Our target is a hotdog fold thioesterase from Gammaproteobacteria: MAVDLEEFRQLARVLDMPGRGDHFETLGIRVTDVQRGSVTLQIDYQESLVGNPVSGVIHGGVITTLLDTCCGFSASTLLETLAVTPTIDLRIDYLRPAEPHKPVIAVGEVYHVTRHVLFTRAVAHQGDPSRPVAQAVGNFAQLEPGVFGEFGDNVRQAARSGEGES

Our starting binder is a nanobody: DVQLVESGGGLVQPGGSLRLSCAASGFTFSDYWMGWFRQAPGKEREFIGSIQPFGGNTFYAVSEKGRFTISRDNSKNTLYLQMNSLRPEDTAVYYCAAYRFPGEGTYEYWGQGTLVTVSS

Here is the predicted structure of the unmutated complex.
């Protein structure tokens, strides 16, 4: 059975909370929509994200991180448990610079699943979805159930809240 | 099969307000991003804004700062555009559109449009 989407949304709300000090908080990544196989992320404009201080254009590495996260989170909504989905590869086409002082929205989806791989795509845009800033195609590992066997045992012991239920 | 039907257009005086509706059928409305566009005579179609499938997050073209508000009611399969402080340059045919996934040439479905005329 795939992960409970409401549980995923609750985790996403925790990621929005300040004071965590992690990479997501530093970049200001927020989850704004969660559907089965599809996640939408948003980054608001910050001066700390600028790659070119004269033009105000956001650093390409920020766009890369946003798209990788978007693809990975989209893949995670199809897993049976909240688990790590390692990136196998990710290819990004940078189509146009992100305009300063505007958010960047990334929409991702899983478009194909095999036993071992989740195939994803994502598009980043700034409000008009027909004018993307960048697009990505990414493949993510689908780990065998036994990979988390020891993990599952430990989680089952602690997780009377239903996470270990199968 | 799929239909998007705009309504609520008409003649309005400058400074006035108008609320457009877009009734959707033939697809799972709550899975789709929705957008509003307009086309004035002799001009290219212009993006106004979009709204994500759930949660109500909206995005607007810079030119529409604060005058227009997009909303949706998934229980009624209806998209709305509230237009305030209308000006003669807002005169256009207004279209709703739907898409599932962004990219170049993204919108899968389009309505037939509703005419808004802003004139004294």

The site is a stretch of strands, including the target's Thr32, Ile105, Val107 and Val123, beside a loop running from Gly127 to Pro132. The nanobody sets Trp33, Phe59 and Phe101 against the strands, while its Phe47, Tyr99, Pro102 and Tyr107 gather around the target's Pro129. Numbering runs sequentially along each chain, with no antibody scheme. Every structure and every shift in binding here is computed, not measured. We compare each design with the best so far, which we call the baseline.

We begin with Y99F and E104R in CDR3. Modelled in complex with the target, this variant is seemingly a weaker binder. In the baseline, Tyr99 rests on the target's Pro129, and Glu104 forms a salt bridge with the target's Arg96. Reversing that charge could bring repulsion, but the variant has no reliable pose, and either mutation could be responsible.

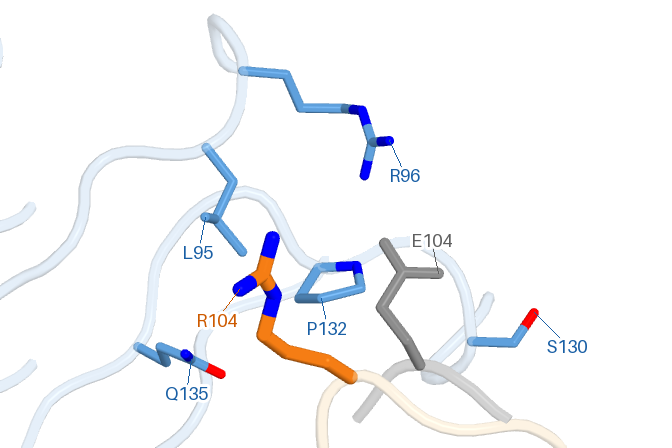
E104R, with the old side chain in gray, the new one in orange, and target residues including Arg96 and Pro132 in blue. Dashes in these pictures mark polar contacts in a single prediction; the text follows the consensus of the predictions, so the two can differ.

Predicted affinity after F59L and G103Y stands far below that of the baseline. Phe59, in CDR2, had covered the target's Ile105, and Gly103, in CDR3, had made a backbone hydrogen bond with the target's Pro129. Leucine offers less surface and tyrosine restricts the backbone more than glycine, though without a dependable pose these explanations remain guesses.

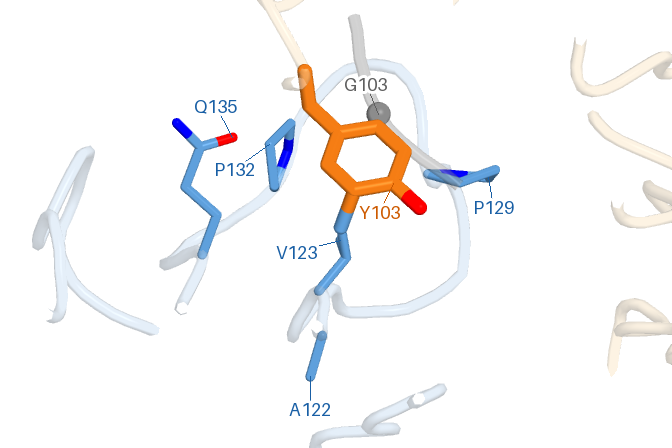
G103Y, with the target's Val123, Pro129 and Pro132.

Now take Q52E in CDR2 with G105P in CDR3. It seems from the prediction that this variant binds more strongly than the baseline. Gln52 had hydrogen-bonded to the backbone of the target's Thr32, whereas Glu52 only grazes the target's Gln42. Gly105 had brushed the target's Ser130, and Pro105 makes no lasting contact.

Those contacts hardly explain a gain. Proline may stiffen CDR3, and the pose does shift, bringing the binder's Trp33 onto the target's His125 and its Arg100 into a hydrogen bond with the target's Gln35. We carry both mutations forward.

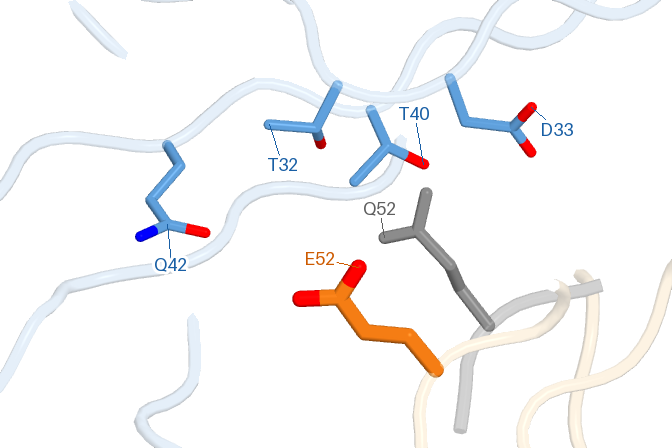
Q52E, with the target's Thr32, Asp33, Thr40 and Gln42.

With D31L in CDR1 and Y107P in CDR3, computed binding falls far short of the baseline. Asp31 only skimmed the target's Gln35, but Tyr107 hydrogen-bonded to the target's Asp128 and lay against its Pro129 and Ser130. No convincing pose emerges. Proline cannot supply that hydrogen bond, and it may also distort the CDR3 backbone.

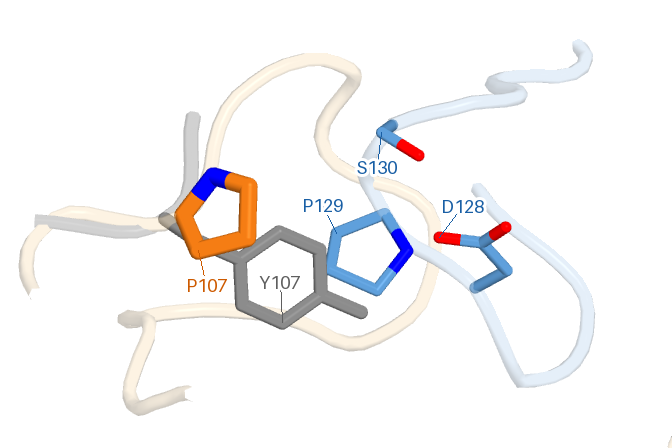
Y107P laid onto the baseline pose, with the target's Asp128, Pro129 and Ser130.

At the same positions, the D31T and Y107G variant is seemingly no different as a binder when modelled with the target. Neither new residue holds a contact, but the pose shifts, and the binder's Trp33, Phe37 and Phe47 pick up the target's Val107, Ser130 and Gly127, respectively. These gains may offset the missing ring, so losing tyrosine is probably not the whole story of the previous design. We keep the baseline.

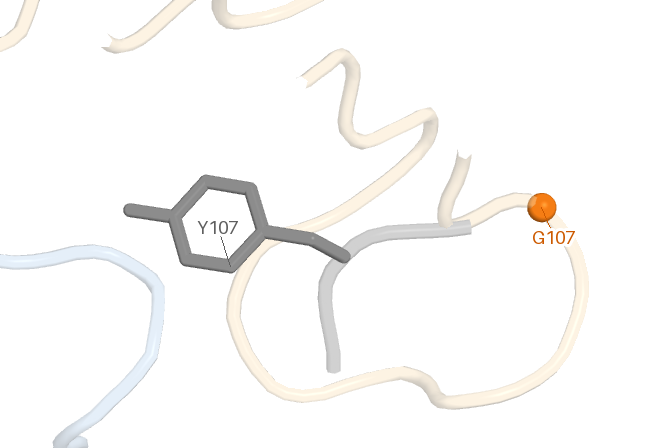
Y107G, with the old binder laid onto the new pose and no target residue near enough to draw.

After S50T in CDR2 and Y99M in CDR3, expected affinity stands below the baseline's. Ser50 had hydrogen-bonded to the backbone of the target's Gly127. In a different pose, Thr50 leans on the target's Pro129, formerly the partner of Tyr99, and Met99 meets the target's Ser130. Perhaps this packing is a poor exchange for the hydrogen bond.

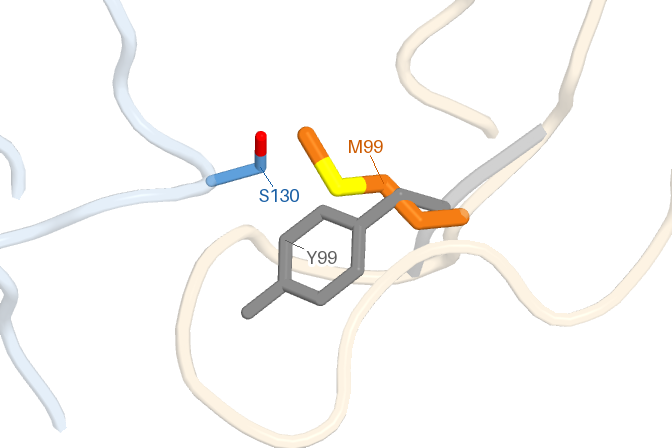
Y99M beside the target's Ser130, with the old binder laid onto the new pose.

Next come F101P and E104G, both in CDR3. In the model, this variant seems to bind far less strongly than the baseline. Phe101 had lain against the target's Ser38 and Glu109, while Glu104 no longer had a stable partner. The variant cannot be placed with confidence. Both mutations change backbone flexibility, so the loop may lose its shape.

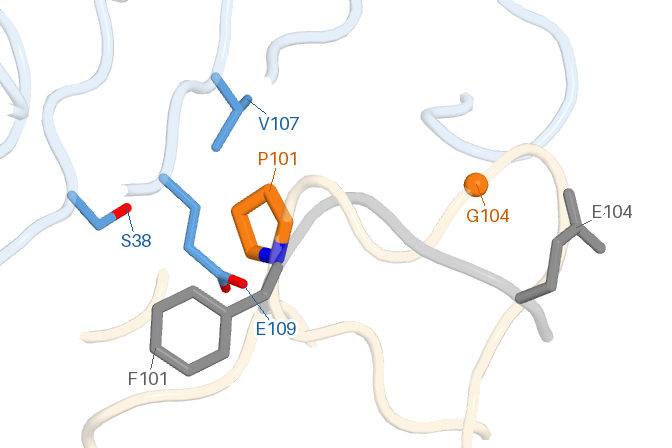
F101P and E104G, with the target's Ser38, Val107 and Glu109.

Pair F101P with Y99I instead, and predicted binding outperforms the baseline. Pro101 leaves the phenylalanine's partners for the target's Val107 and Pro129, a nonpolar patch that plausibly suits its compact ring. Ile99 keeps the tyrosine's contact with the target's Pro129 and adds its Ser130. As the pose shifts, the binder's Trp33 reaches Pro129 too, and its Asn57 hydrogen-bonds to the target's Gln42. So the same proline fares very differently depending on its companion. Both mutations join the baseline.

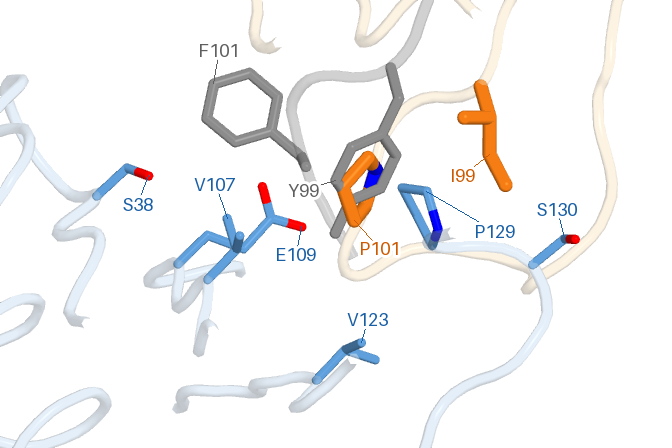
F101P and Y99I, with target residues including Val107, Glu109, Pro129 and Ser130.

The P102A and P105L variant, modelled on the target, is seemingly a much weaker binder. Ala102 retains the target's Gly108, Glu109 and Arg121 but loses its Ala122 and Val123. Leu105 keeps the target's Pro132 and trades its Ser130 for Gln135. The binder's Pro101 also comes off the target's Pro129. A new salt bridge from the binder's Arg100 to the target's Glu109 apparently cannot make up for the lost packing and rigidity.

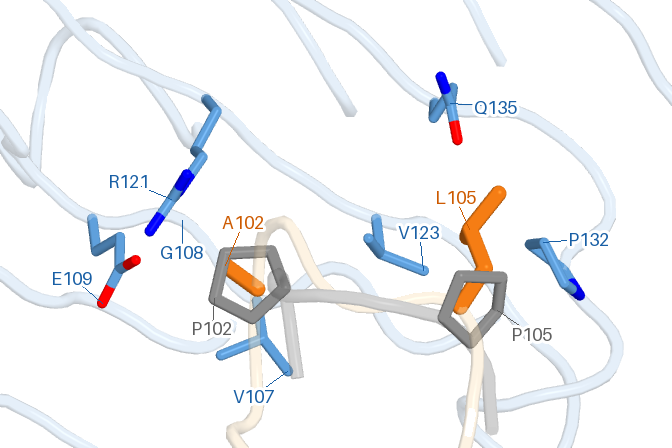
P102A and P105L, with target residues including Glu109, Val123, Pro132 and Gln135.

Computed affinity after W33Y and I99F stands far below that of the baseline. Trp33, in CDR1, had spanned the target's Ile105, Val107, His125 and Pro129, linking strands to loop. Tyrosine may be too small for that span, and phenylalanine may fit poorly where isoleucine sat. We have no trustworthy pose to distinguish these possibilities.

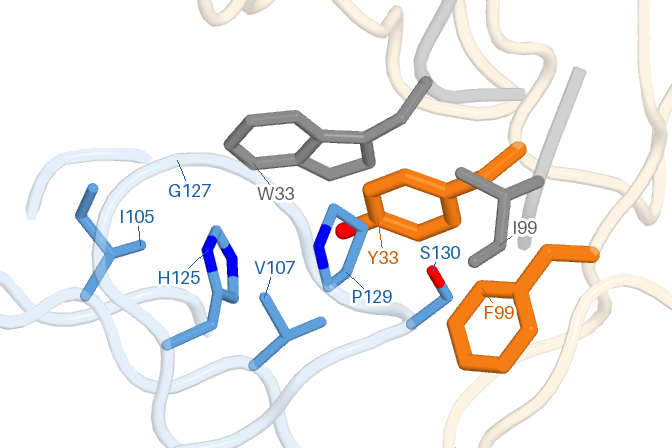
W33Y and I99F, with target residues including Ile105, Val107, His125 and Pro129.

What about N57H with G103Y? This variant appears in the prediction to bind less strongly than the baseline. His57 gives up the asparagine's hydrogen bond to the target's Gln42 and merely brushes its Thr32. Tyr103 rests on the target's Arg121, which glycine scarcely reached, but the binder's Pro105 loses the target's Ser130 and Pro132. The losses seem to outweigh the added packing.

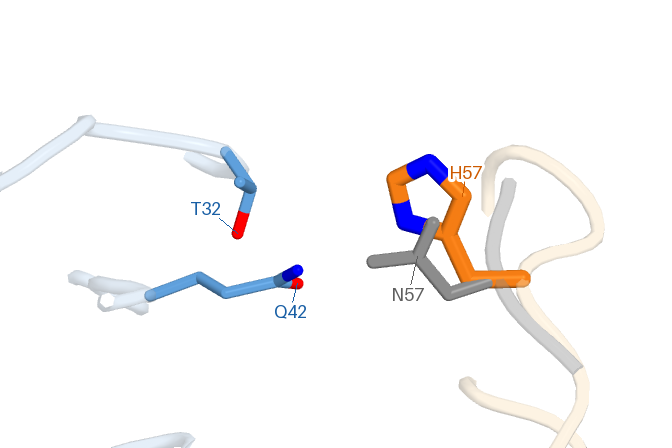
N57H, with the target's Thr32 and Gln42.

The S50N and P101M variant's expected binding underperforms the baseline by a wide margin. Ser50 had bonded to the backbone of the target's Gly127, and Pro101 had nestled against the target's Val107 and Pro129. Both replacements are longer and might crowd the target's loop, although no pose is firm enough to show it.

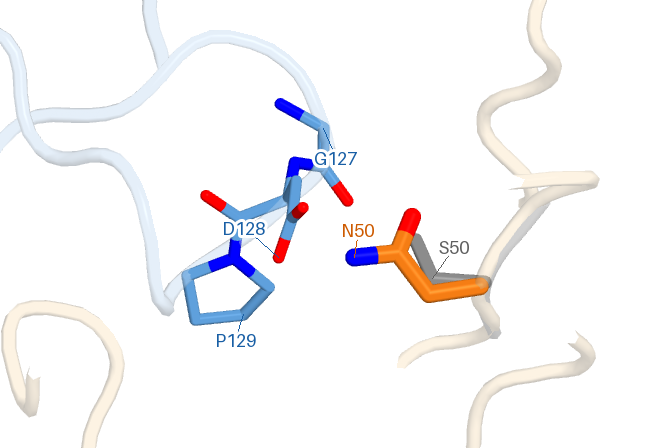
S50N laid onto the baseline pose, with the target's Gly127, Asp128 and Pro129.

In CDR2 we try E52Q and F54N. Modelled in the complex, this variant is seemingly a stronger binder. Glu52 had no regular partner, and the restored Gln52 regains its hydrogen bond to the backbone of the target's Thr32. Phe54 had simply lain against the target's Asp33, whereas Asn54 keeps that contact and hydrogen-bonds to both Asp33 and the Thr32 backbone. Neutral amides can donate hydrogen bonds, which likely suits this polar, acidic spot. We carry both forward.

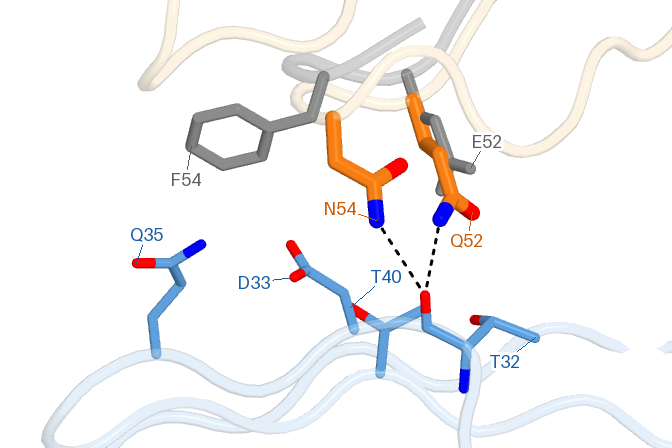
F54N and E52Q, with the target's Thr32, Asp33, Gln35 and Thr40.

After I99N and Y107V, predicted affinity lies far beneath the baseline's. Ile99 had pressed on the target's Pro129 and Ser130, and Tyr107 had hydrogen-bonded to the target's Asp128. Asparagine would put a polar group against the proline ring, and valine has no hydroxyl to offer. With the pose uncertain, we cannot divide the blame.

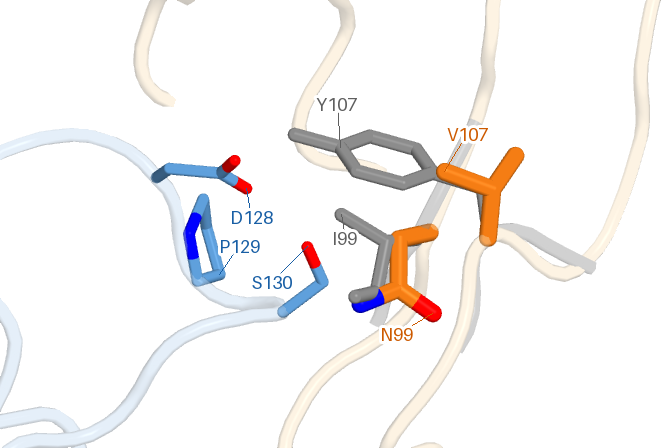
Y107V and I99N laid onto the baseline pose, with the target's Asp128, Pro129 and Ser130.

It seems from the model that the Q52E and E108A variant binds less strongly than the baseline. Position 108, in CDR3, has no persistent contact before or after. Glu52 loses the hydrogen bond to the target's Thr32, and the binder's Asn54 loses its packing against the target's Asp33. A negative charge near that aspartate is a plausible cause, which suggests that the earlier design containing Q52E may have improved in spite of it.

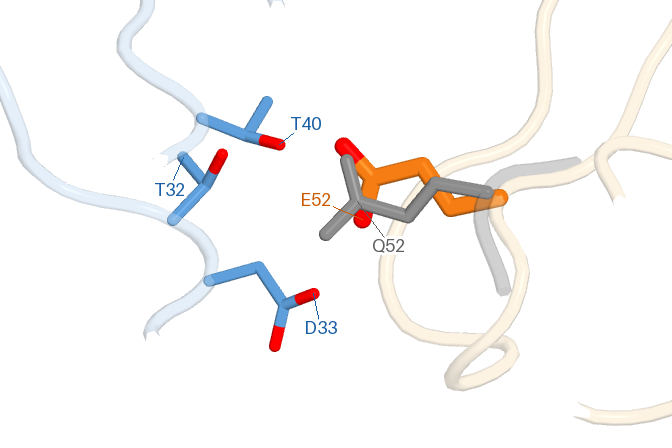
Q52E, with the target's Thr32, Asp33 and Thr40.

With N54F and P105G, computed binding badly underperforms the baseline. Both mutations restore starting residues, removing the amide that bonded to the target's Thr32 and Asp33 and the ring that sat on its Ser130 and Pro132. No clear pose remains, perhaps because CDR2 loses an anchor just as CDR3 becomes more flexible.

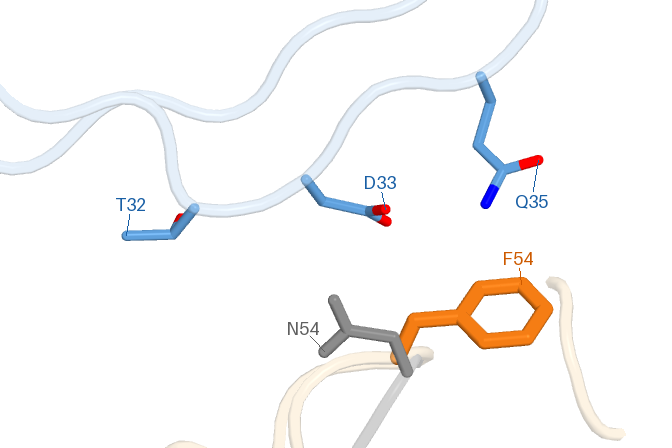
N54F laid onto the baseline pose, with the target's Thr32, Asp33 and Gln35.

Our best design therefore carries F54N, Y99I, F101P and G105P, and is predicted to bind far better than the start: DVQLVESGGGLVQPGGSLRLSCAASGFTFSDYWMGWFRQAPGKEREFIGSIQPNGGNTFYAVSEKGRFTISRDNSKNTLYLQMNSLRPEDTAVYYCAAIRPPGEPTYEYWGQGTLVTVSS

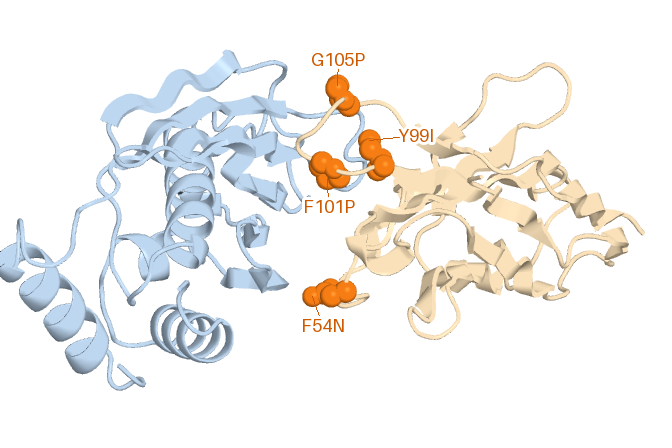
The whole final complex, with the target in pale blue, the binder in pale orange, and side chains that differ from the start as orange spheres.

So what does this target want? The predictions favor nonpolar packing around its Val107 and Pro129, supplied by the binder's broad Trp33, branched Ile99 and compact Pro101. They favor prolines at binder positions 102 and 105, lying on the strands and the loop respectively, with the aromatic Phe47 and Phe59 near the target's Gly127.

Around that core, they favor neutral hydrogen-bonding side chains: a small Ser50 for the target's Gly127 backbone, Gln52 and Asn54 for its Thr32 and Asp33, and Asn57 for its Gln42. The binder's Tyr107 reaches the target's Asp128, though one design with glycine there holds level.

In this final setting, the predictions argue against an acid at binder position 52, a smaller ring at 33, larger residues at 50, phenylalanine or asparagine at 99, tyrosine at 103, and replacing the CDR3 prolines. Since every design changes two residues at once, treat each single-position preference as an inference that depends on its neighbours.